The target is the bacterial ribonuclease P protein component.

Target sequence: MKKNGLPKNLIAKNQSNISNLFINGHRLISQSFDLLYLPDQPKLTVLFAASKHFKTHVKKNEAKRLLRELFRKNKTSIPRNLSIALIAKKQIKKQKFTRLENEFTEMVFSAFR

Starting binder sequence: QEEAKERLMEELESYLEELDGISDEEEEEILEQFDEAFNFALSFSGDLDLEFEYELPNIDIYVDFDPDTGQLEVTYYPN

Folding the sequences together gives this model.
């Protein structure tokens, strides 16, 4: 029974938060995308997701790219001690980028003020 | 599946080795995050495509991968 034999397990549990985020995370719902988050994490973890309901690989990548740009341009408003995922909906491609920014800012203000 | 993950992990490691200023600990964290994200994407049977971001002191890294096609794309932005 050696405590030293488990340091990797502790690290892996902290870094296995992707499953926990998608299963147990708090969910904010908007027209163009959803935001999932899990507070009290040791560092910022960020994911961008598109469902297979997008019909093609190109459309999935375009949706993830929009989410990536949205995050990049607005990330200073997000705490560093959480896990977060942005999940694109089909409507994301019909929206102007400024609309996406308003949706993001509203959700972040609601969740992390 | 394990073969595809291993190959993409080696490819990701190759990208990271070209970065100036990345620590061994930061590299290990990114590789561990890829392993977790790959396994999660695979368990969803292709219902979700994932990309993750990792922040380094001078550069942000975006890792996009497809377990079905075995393709990896790494994008960098100065921060």

All structures and binding changes described here are computational predictions, not measurements.

## Round 1: E51M

What happens when binder E51, on strand 1, becomes methionine?

Prediction: Predicted affinity rises, and this variant becomes the parent on which later mutations are made. The glutamate pairs its backbone with target F48, lies against F48 and R68, and forms a salt bridge with R68. Methionine gives up the salt bridge but keeps the rest and also reaches target K64 and R65, while binder T75 loses a hydrogen bond to target R68. Lysine and arginine have long hydrocarbon stems, which probably suit a flexible, nonpolar neighbor.

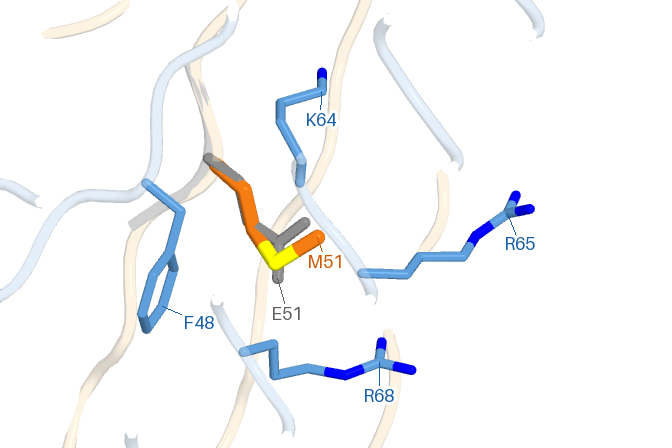
Binder mutation E51M, with the old side chain in gray, the new one in orange, and target F48, K64, R65 and R68 in blue. Each close-up shows one of several predicted models, with close polar atoms joined by dashes; a bond that most other predictions lack is treated as absent in the text.

## Round 2: Y77W

How does tryptophan compare with tyrosine at binder position 77, on strand 3?

Prediction: Predicted binding is reduced, so Y77 stays. Tyrosine hydrogen-bonds to target R68 and E69 and rests against R68 and R72, whereas tryptophan retains only the R72 contact. The larger ring apparently cannot replace the polar links that tyrosine makes to this target helix.

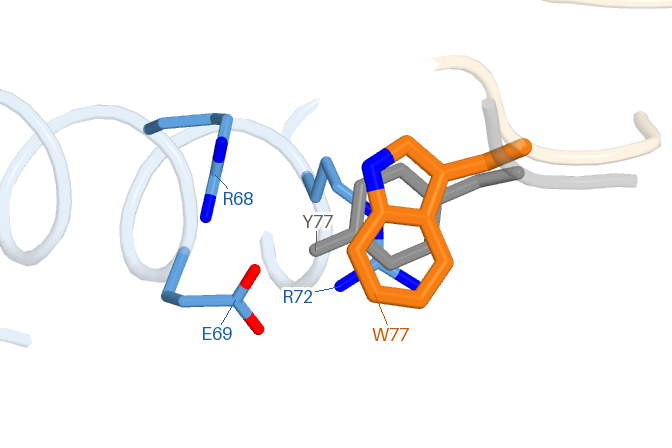
Binder mutation Y77W beside target R68, E69 and R72.

## Round 3: E36Y

Binder E36, on helix 2, is replaced by tyrosine. How does the complex respond?

Prediction: The mutation is predicted to destabilize the complex greatly and is dropped. Glutamate nestles against target S16 and I18, hydrogen-bonding to S16 and to the backbone of N17 and I18. Tyrosine trades these bonds for one to target S19 and touches Q15 and I18. Elsewhere, binder F44 meets target F22, and binder E53 loses its salt bridge to target K75. The first turn of a helix exposes backbone NH groups, and the carboxylate probably caps them as tyrosine cannot.

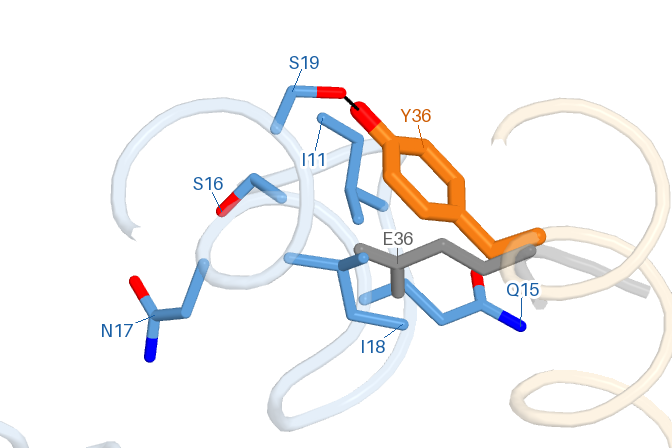
Binder mutation E36Y with target Q15, S16, N17, I18 and S19.

## Round 4: D47F

What does phenylalanine do in place of binder D47, in the loop before strand 1?

Prediction: Predicted affinity falls sharply, and the parent keeps D47. The backbone hydrogen bond to target K52 survives, but the aspartate's packing against that lysine is gone. Binder L48 also parts from target S51, and binder E53 from target K75. A small acidic residue seems to suit this basic target loop better than a bulky ring.

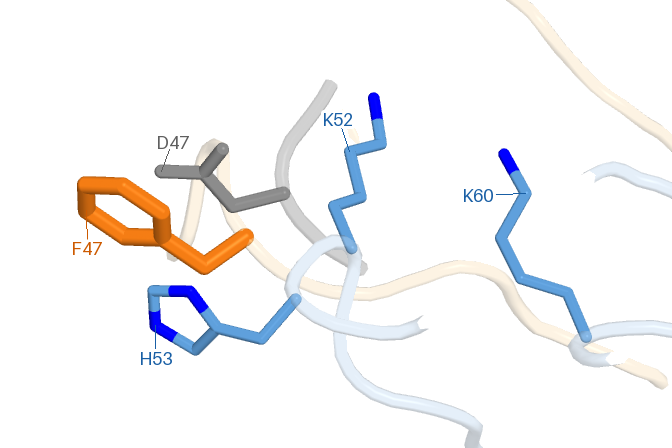
Binder mutation D47F near target K52, H53 and K60.

## Round 5: E36D

What follows from shortening binder E36 to aspartate?

Prediction: Predicted binding is essentially unchanged, and E36 remains. Aspartate loses some packing against target S16 but still touches I18 and hydrogen-bonds to S16 and the backbone of N17 and I18. This suggests that the carboxylate matters more than the length of the chain carrying it.

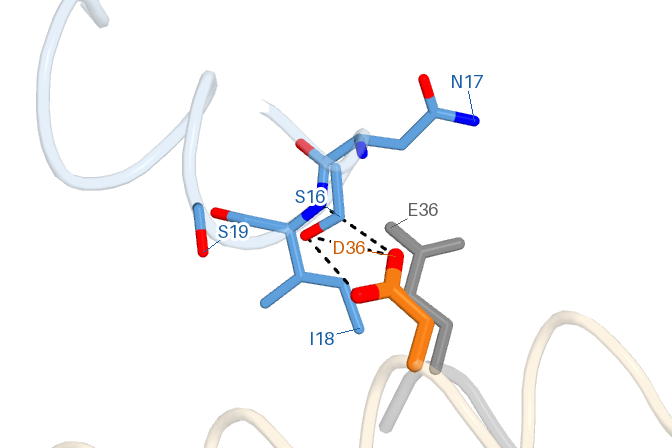
Binder mutation E36D with target S16, N17, I18 and S19.

## Round 6: D49T

On strand 1, binder D49 becomes threonine. What is the effect?

Prediction: D49T is predicted to stabilize the complex and joins E51M in the parent. Both residues pair their backbone with target A50. Aspartate lies against target K60 and K64, whereas threonine makes a hydrogen bond to K64, and the backbone of binder L50 gains another to the same lysine. The benefit plausibly comes from holding that lysine in a more specific polar arrangement.

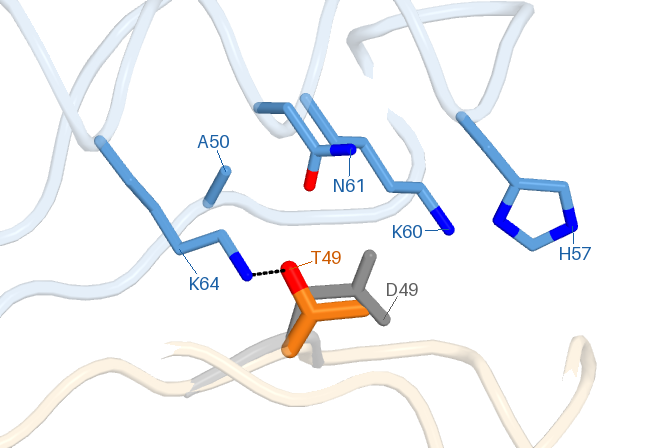
Binder mutation D49T among target A50, H57, K60, N61 and K64.

## Round 7: M51E

With T49 in place, what happens if binder M51 returns to glutamate?

Prediction: Predicted affinity falls steeply, so M51 is retained. Glutamate recovers the salt bridge to target R68 but surrenders methionine's contacts with K64 and R65. The binder shifts: its T49 now touches target K60, its E53 loses packing with target V46 and the bridge to K75, and its D68 leaves target H57. As in round 1, broad packing here appears to outweigh the charge pair.

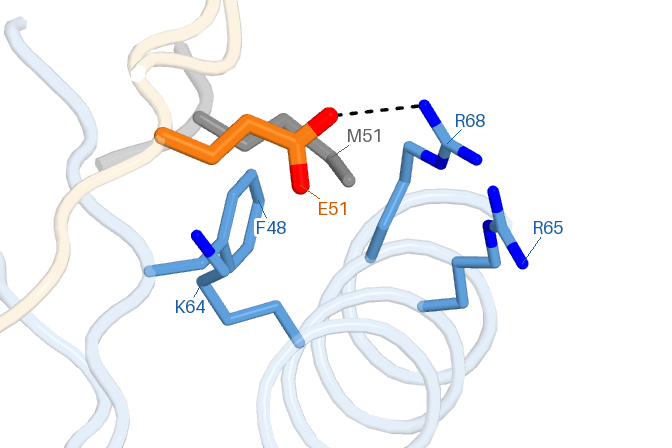
Binder mutation M51E with target F48, K64, R65 and R68.

## Round 8: Y15R

How does the design fare with arginine replacing binder Y15, on helix 1?

Prediction: Predicted affinity holds about level, and the mutation is not carried forward. Neither residue makes a lasting contact with the target, which may be why so different a side chain is tolerated.

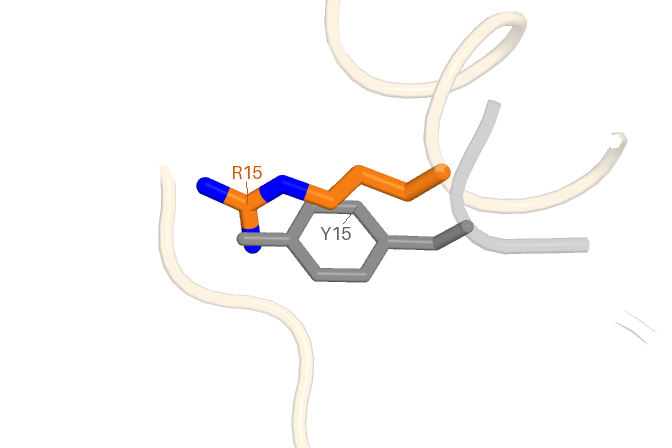
Binder mutation Y15R, with no target residue close enough to show.

## Round 9: F44E

What is the result of exchanging binder F44, on helix 2, for glutamate?

Prediction: The exchange is predicted to destabilize the complex, and F44 stays. Neither side chain consistently touches the target, so the contacts do not explain this. One possibility is that the ring supports the binder's own fold.

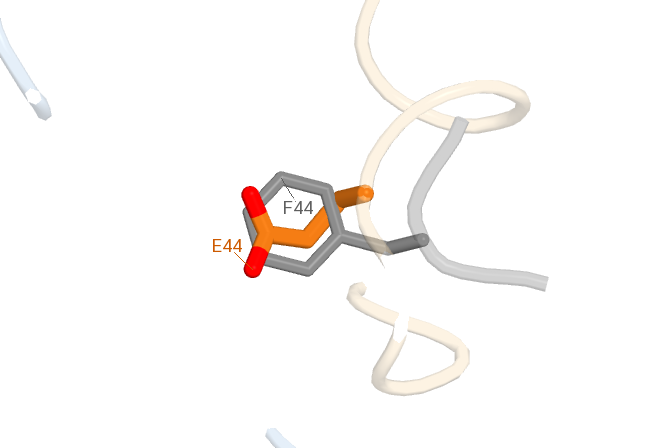
Binder mutation F44E, with no target residue near enough to appear.

## Round 10: F65Q

Glutamine takes the place of binder F65, on strand 2. What follows?

Prediction: Predicted binding is greatly reduced, and the parent stands. Phenylalanine only grazes target K64, yet with glutamine the binder can no longer be placed reliably on the target. So slight a contact hardly accounts for that. The ring may instead brace the sheet that presents its binder neighbors D64 and D66.

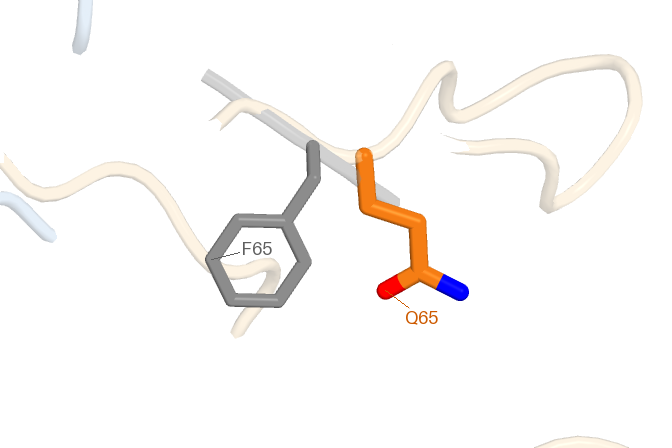
Binder mutation F65Q, with no target residue within drawing range.

## Round 11: Y54K

What does lysine do in place of binder Y54, on strand 1?

Prediction: There is a large fall in predicted affinity, so Y54 is kept. Tyrosine just brushes target K43, and lysine puts a positive charge beside that positive residue. Contacts rearrange too: binder T49 gains target K60, binder D66 and Q71 gain contacts with target H57 as binder D68 leaves it, and binder L48 and E53 lose target A49 and K75, respectively. Repulsion probably contributes, perhaps alongside the loss of the tyrosine itself.

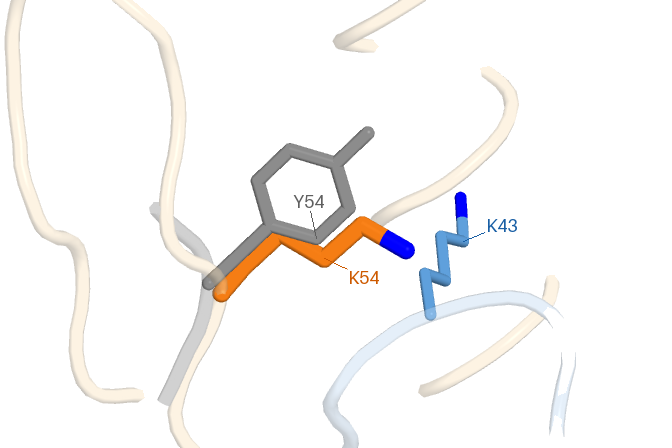
Binder mutation Y54K next to target K43.

## Round 12: T49V

Valine resembles threonine, with a methyl group where the hydroxyl would be. How does it fare at binder position 49?

Prediction: Predicted affinity falls, leaving T49 in the parent. Valine preserves the backbone bond to target A50 and sits against A50, K60 and K64, but its side chain cannot hydrogen-bond to K64. Binder L48 also loses contact with target A49 and S51. The comparison points to the hydroxyl as a source of threonine's advantage.

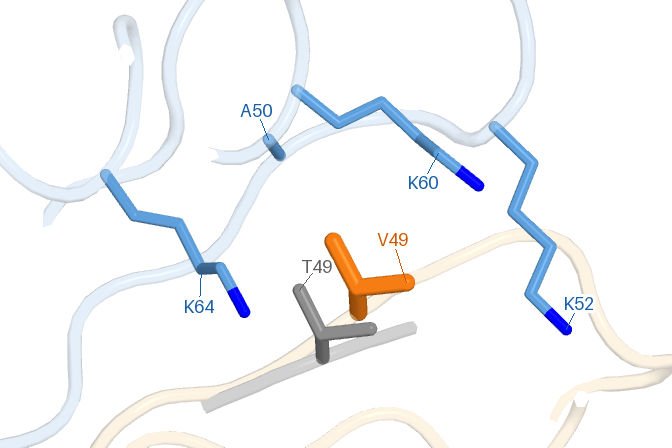
Binder mutation T49V with target A50, K52, K60 and K64.

## Round 13: Y54F

What happens when binder Y54 becomes phenylalanine, the same ring without a hydroxyl?

Prediction: Predicted binding is reduced, and the mutation is set aside. Both rings make only glancing contact with target K43, so the local contacts offer no explanation. Farther away, binder L48 loses packing with target A49, and binder Y77 with target R68. The hydroxyl may help indirectly, while the milder loss than with lysine suggests value in an uncharged ring.

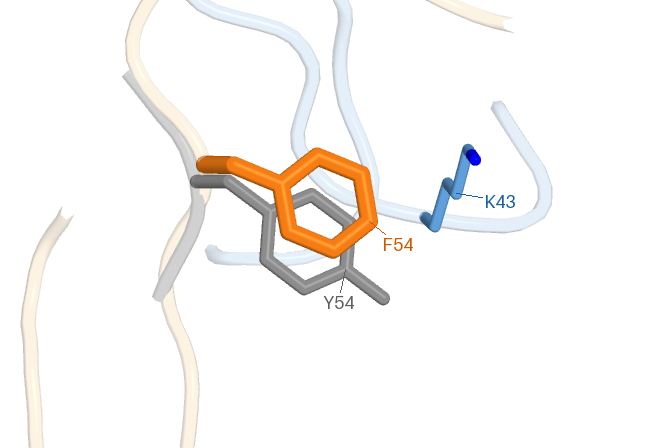
Binder mutation Y54F beside target K43.

## Round 14: M51F

How does another nonpolar residue, phenylalanine, compare with binder M51?

Prediction: It is predicted to destabilize the complex severely, and methionine stays. M51 fits among target F48, K64, R65 and R68, whereas the variant has no dependable bound arrangement. Hydrophobicity alone seems insufficient: the site probably needs a slender chain that can bend between its neighbors.

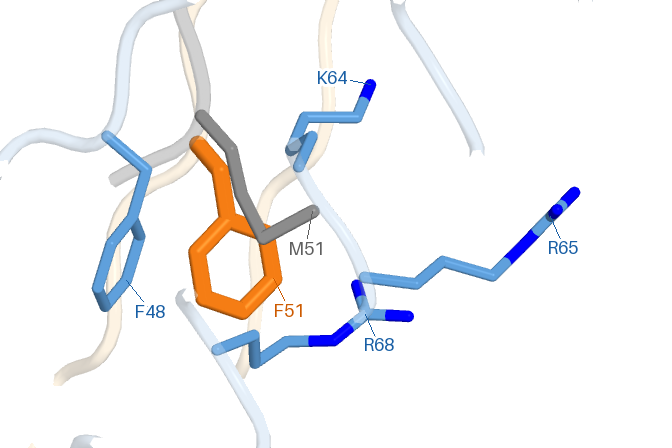
Binder mutation M51F among target F48, K64, R65 and R68.

## Round 15: D35N

Binder D35, on helix 2, changes to its neutral counterpart, asparagine. What is the outcome?

Prediction: Predicted affinity falls, so D35 remains. Neither residue holds a steady contact with the target, but binder L50 loses its hydrogen bond to target K64, and binder M51 and D68 separate from target R65 and H57, respectively. The cause is unclear, though weaker long-range attraction to this basic target is plausible.

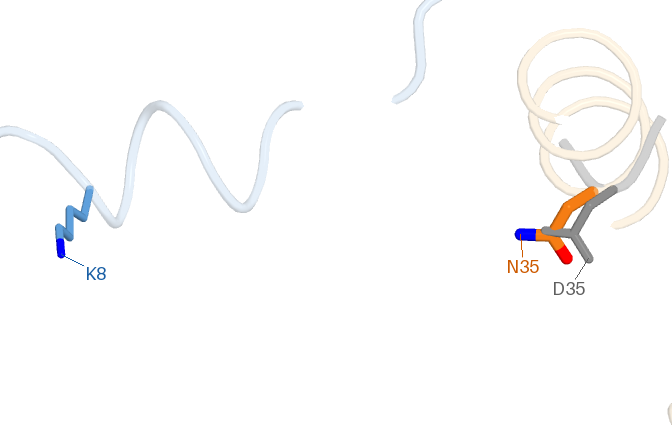
Binder mutation D35N with target K8.

## Round 16: D64E

What comes of lengthening binder D64, on strand 2, to glutamate?

Prediction: Predicted binding is sharply reduced, and the parent keeps its aspartate. Binder D64 forms a salt bridge with target K64, while the glutamate variant's position on the target is uncertain. Because the charge is the same, side-chain reach or geometry is the likely issue.

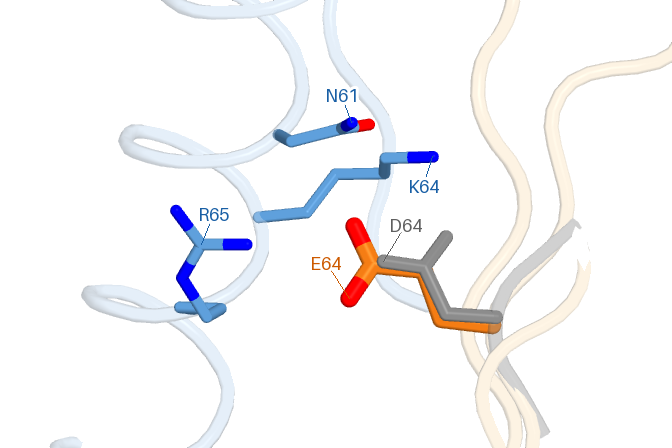
Binder mutation D64E, laid onto the parent's pose, with target N61, K64 and R65.

## Round 17: D66Y

How does the complex respond to tyrosine in place of binder D66, also on strand 2?

Prediction: D66Y is predicted to destabilize it strongly and is not adopted. Aspartate hydrogen-bonds to target H57, but with tyrosine no trustworthy binding mode emerges. The ring may crowd this spot, and removing a negative charge near a basic target helix could add to the cost.

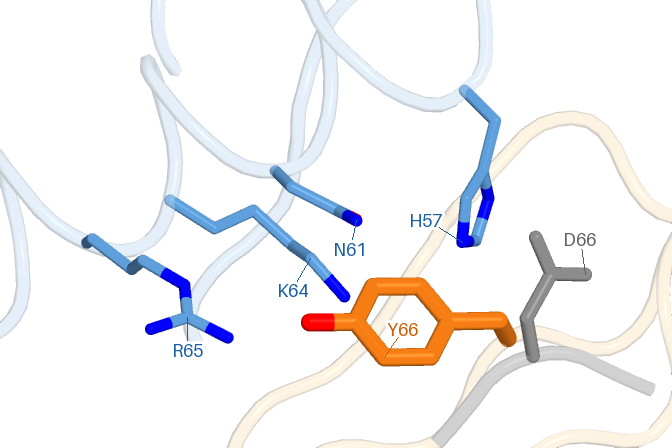
Binder mutation D66Y near target H57, N61, K64 and R65.

## Round 18: F40E

What happens when glutamate replaces binder F40, on helix 2?

Prediction: Predicted affinity falls far below the parent's, and F40 is retained. Phenylalanine covers target I18, S19 and F22, a largely nonpolar patch, and the variant cannot be positioned with confidence. Glutamate probably forfeits that packing and brings a charge that is costly to bury, even on a positively charged target.

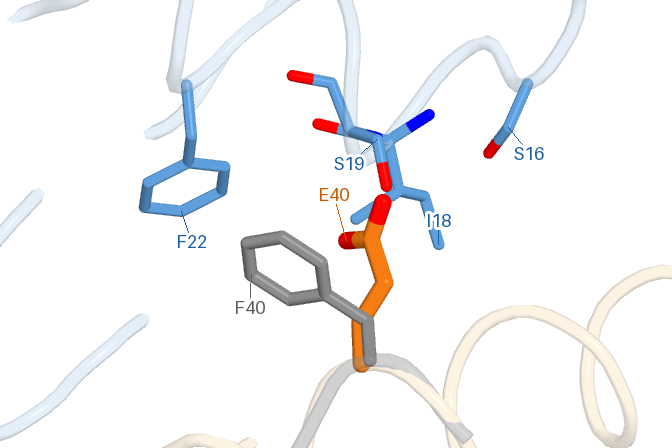
Binder mutation F40E, laid onto the parent's pose, with target S16, I18, S19 and F22.

## Round 19: E36D

How does binder mutation E36D behave now that the parent carries T49?

Prediction: Once again predicted binding is about unchanged, and E36 stays. Like glutamate, aspartate touches target S16 and I18 and hydrogen-bonds to S16 and the backbone of N17 and I18. Either acid appears able to cap this target helix.

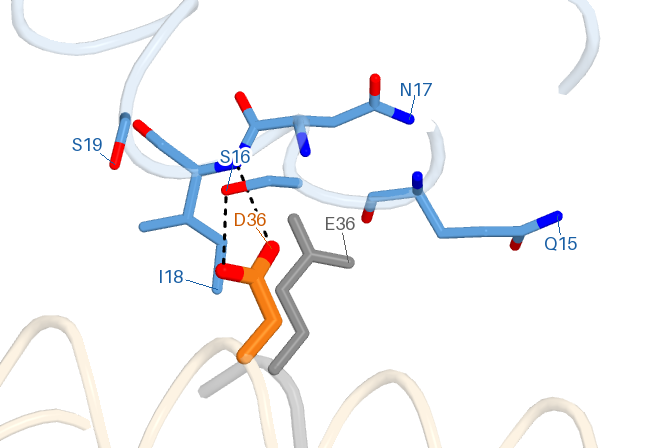
Binder mutation E36D with target Q15, S16, N17, I18 and S19.

## What the predictions favor

The best design carries E51M and D49T, and its predicted binding is greatly improved over the start.

Final binder sequence: QEEAKERLMEELESYLEELDGISDEEEEEILEQFDEAFNFALSFSGDLTLMFEYELPNIDIYVDFDPDTGQLEVTYYPN

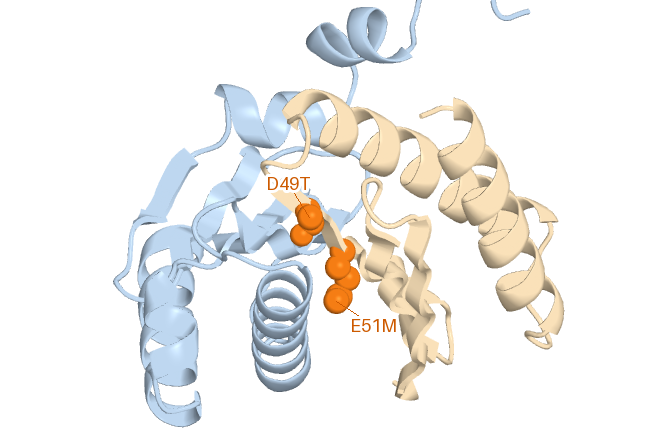
The whole final complex, with the target in pale blue, the binder in pale orange and the mutated side chains, T49 and M51, as orange spheres.

The predictions favor a binder that extends the target's sheet, pairing the backbone of binder positions 47, 49, 51 and 53 with target K52, A50, F48 and V46. Along this binder segment, the preferred side chains among those tried are a small acid at 47, threonine with its hydroxyl at 49, and flexible, nonpolar methionine at 51. Binder L48, L50 and F52 add hydrophobic contact across target F22, L47 and A49.

On binder helix 2, the favored pattern is a carboxylate of either length at 36, capping the target helix at N17 and I18, and a nonpolar ring at 40 over target I18 and F22. On the other binder strands, aspartates at 64 and 66 meet target K64 and H57, and tyrosine at 77 bonds to target R68 and E69.

The predictions argue against bulky rings at binder positions 36, 47, 51 and 66, acids at 40 and 51, valine at 49, a longer acid at 64, tryptophan at 77, and positive charge near target K43. They also favor keeping binder D35, F44, Y54 and F65, since a residue with little or no target contact is not necessarily free to change.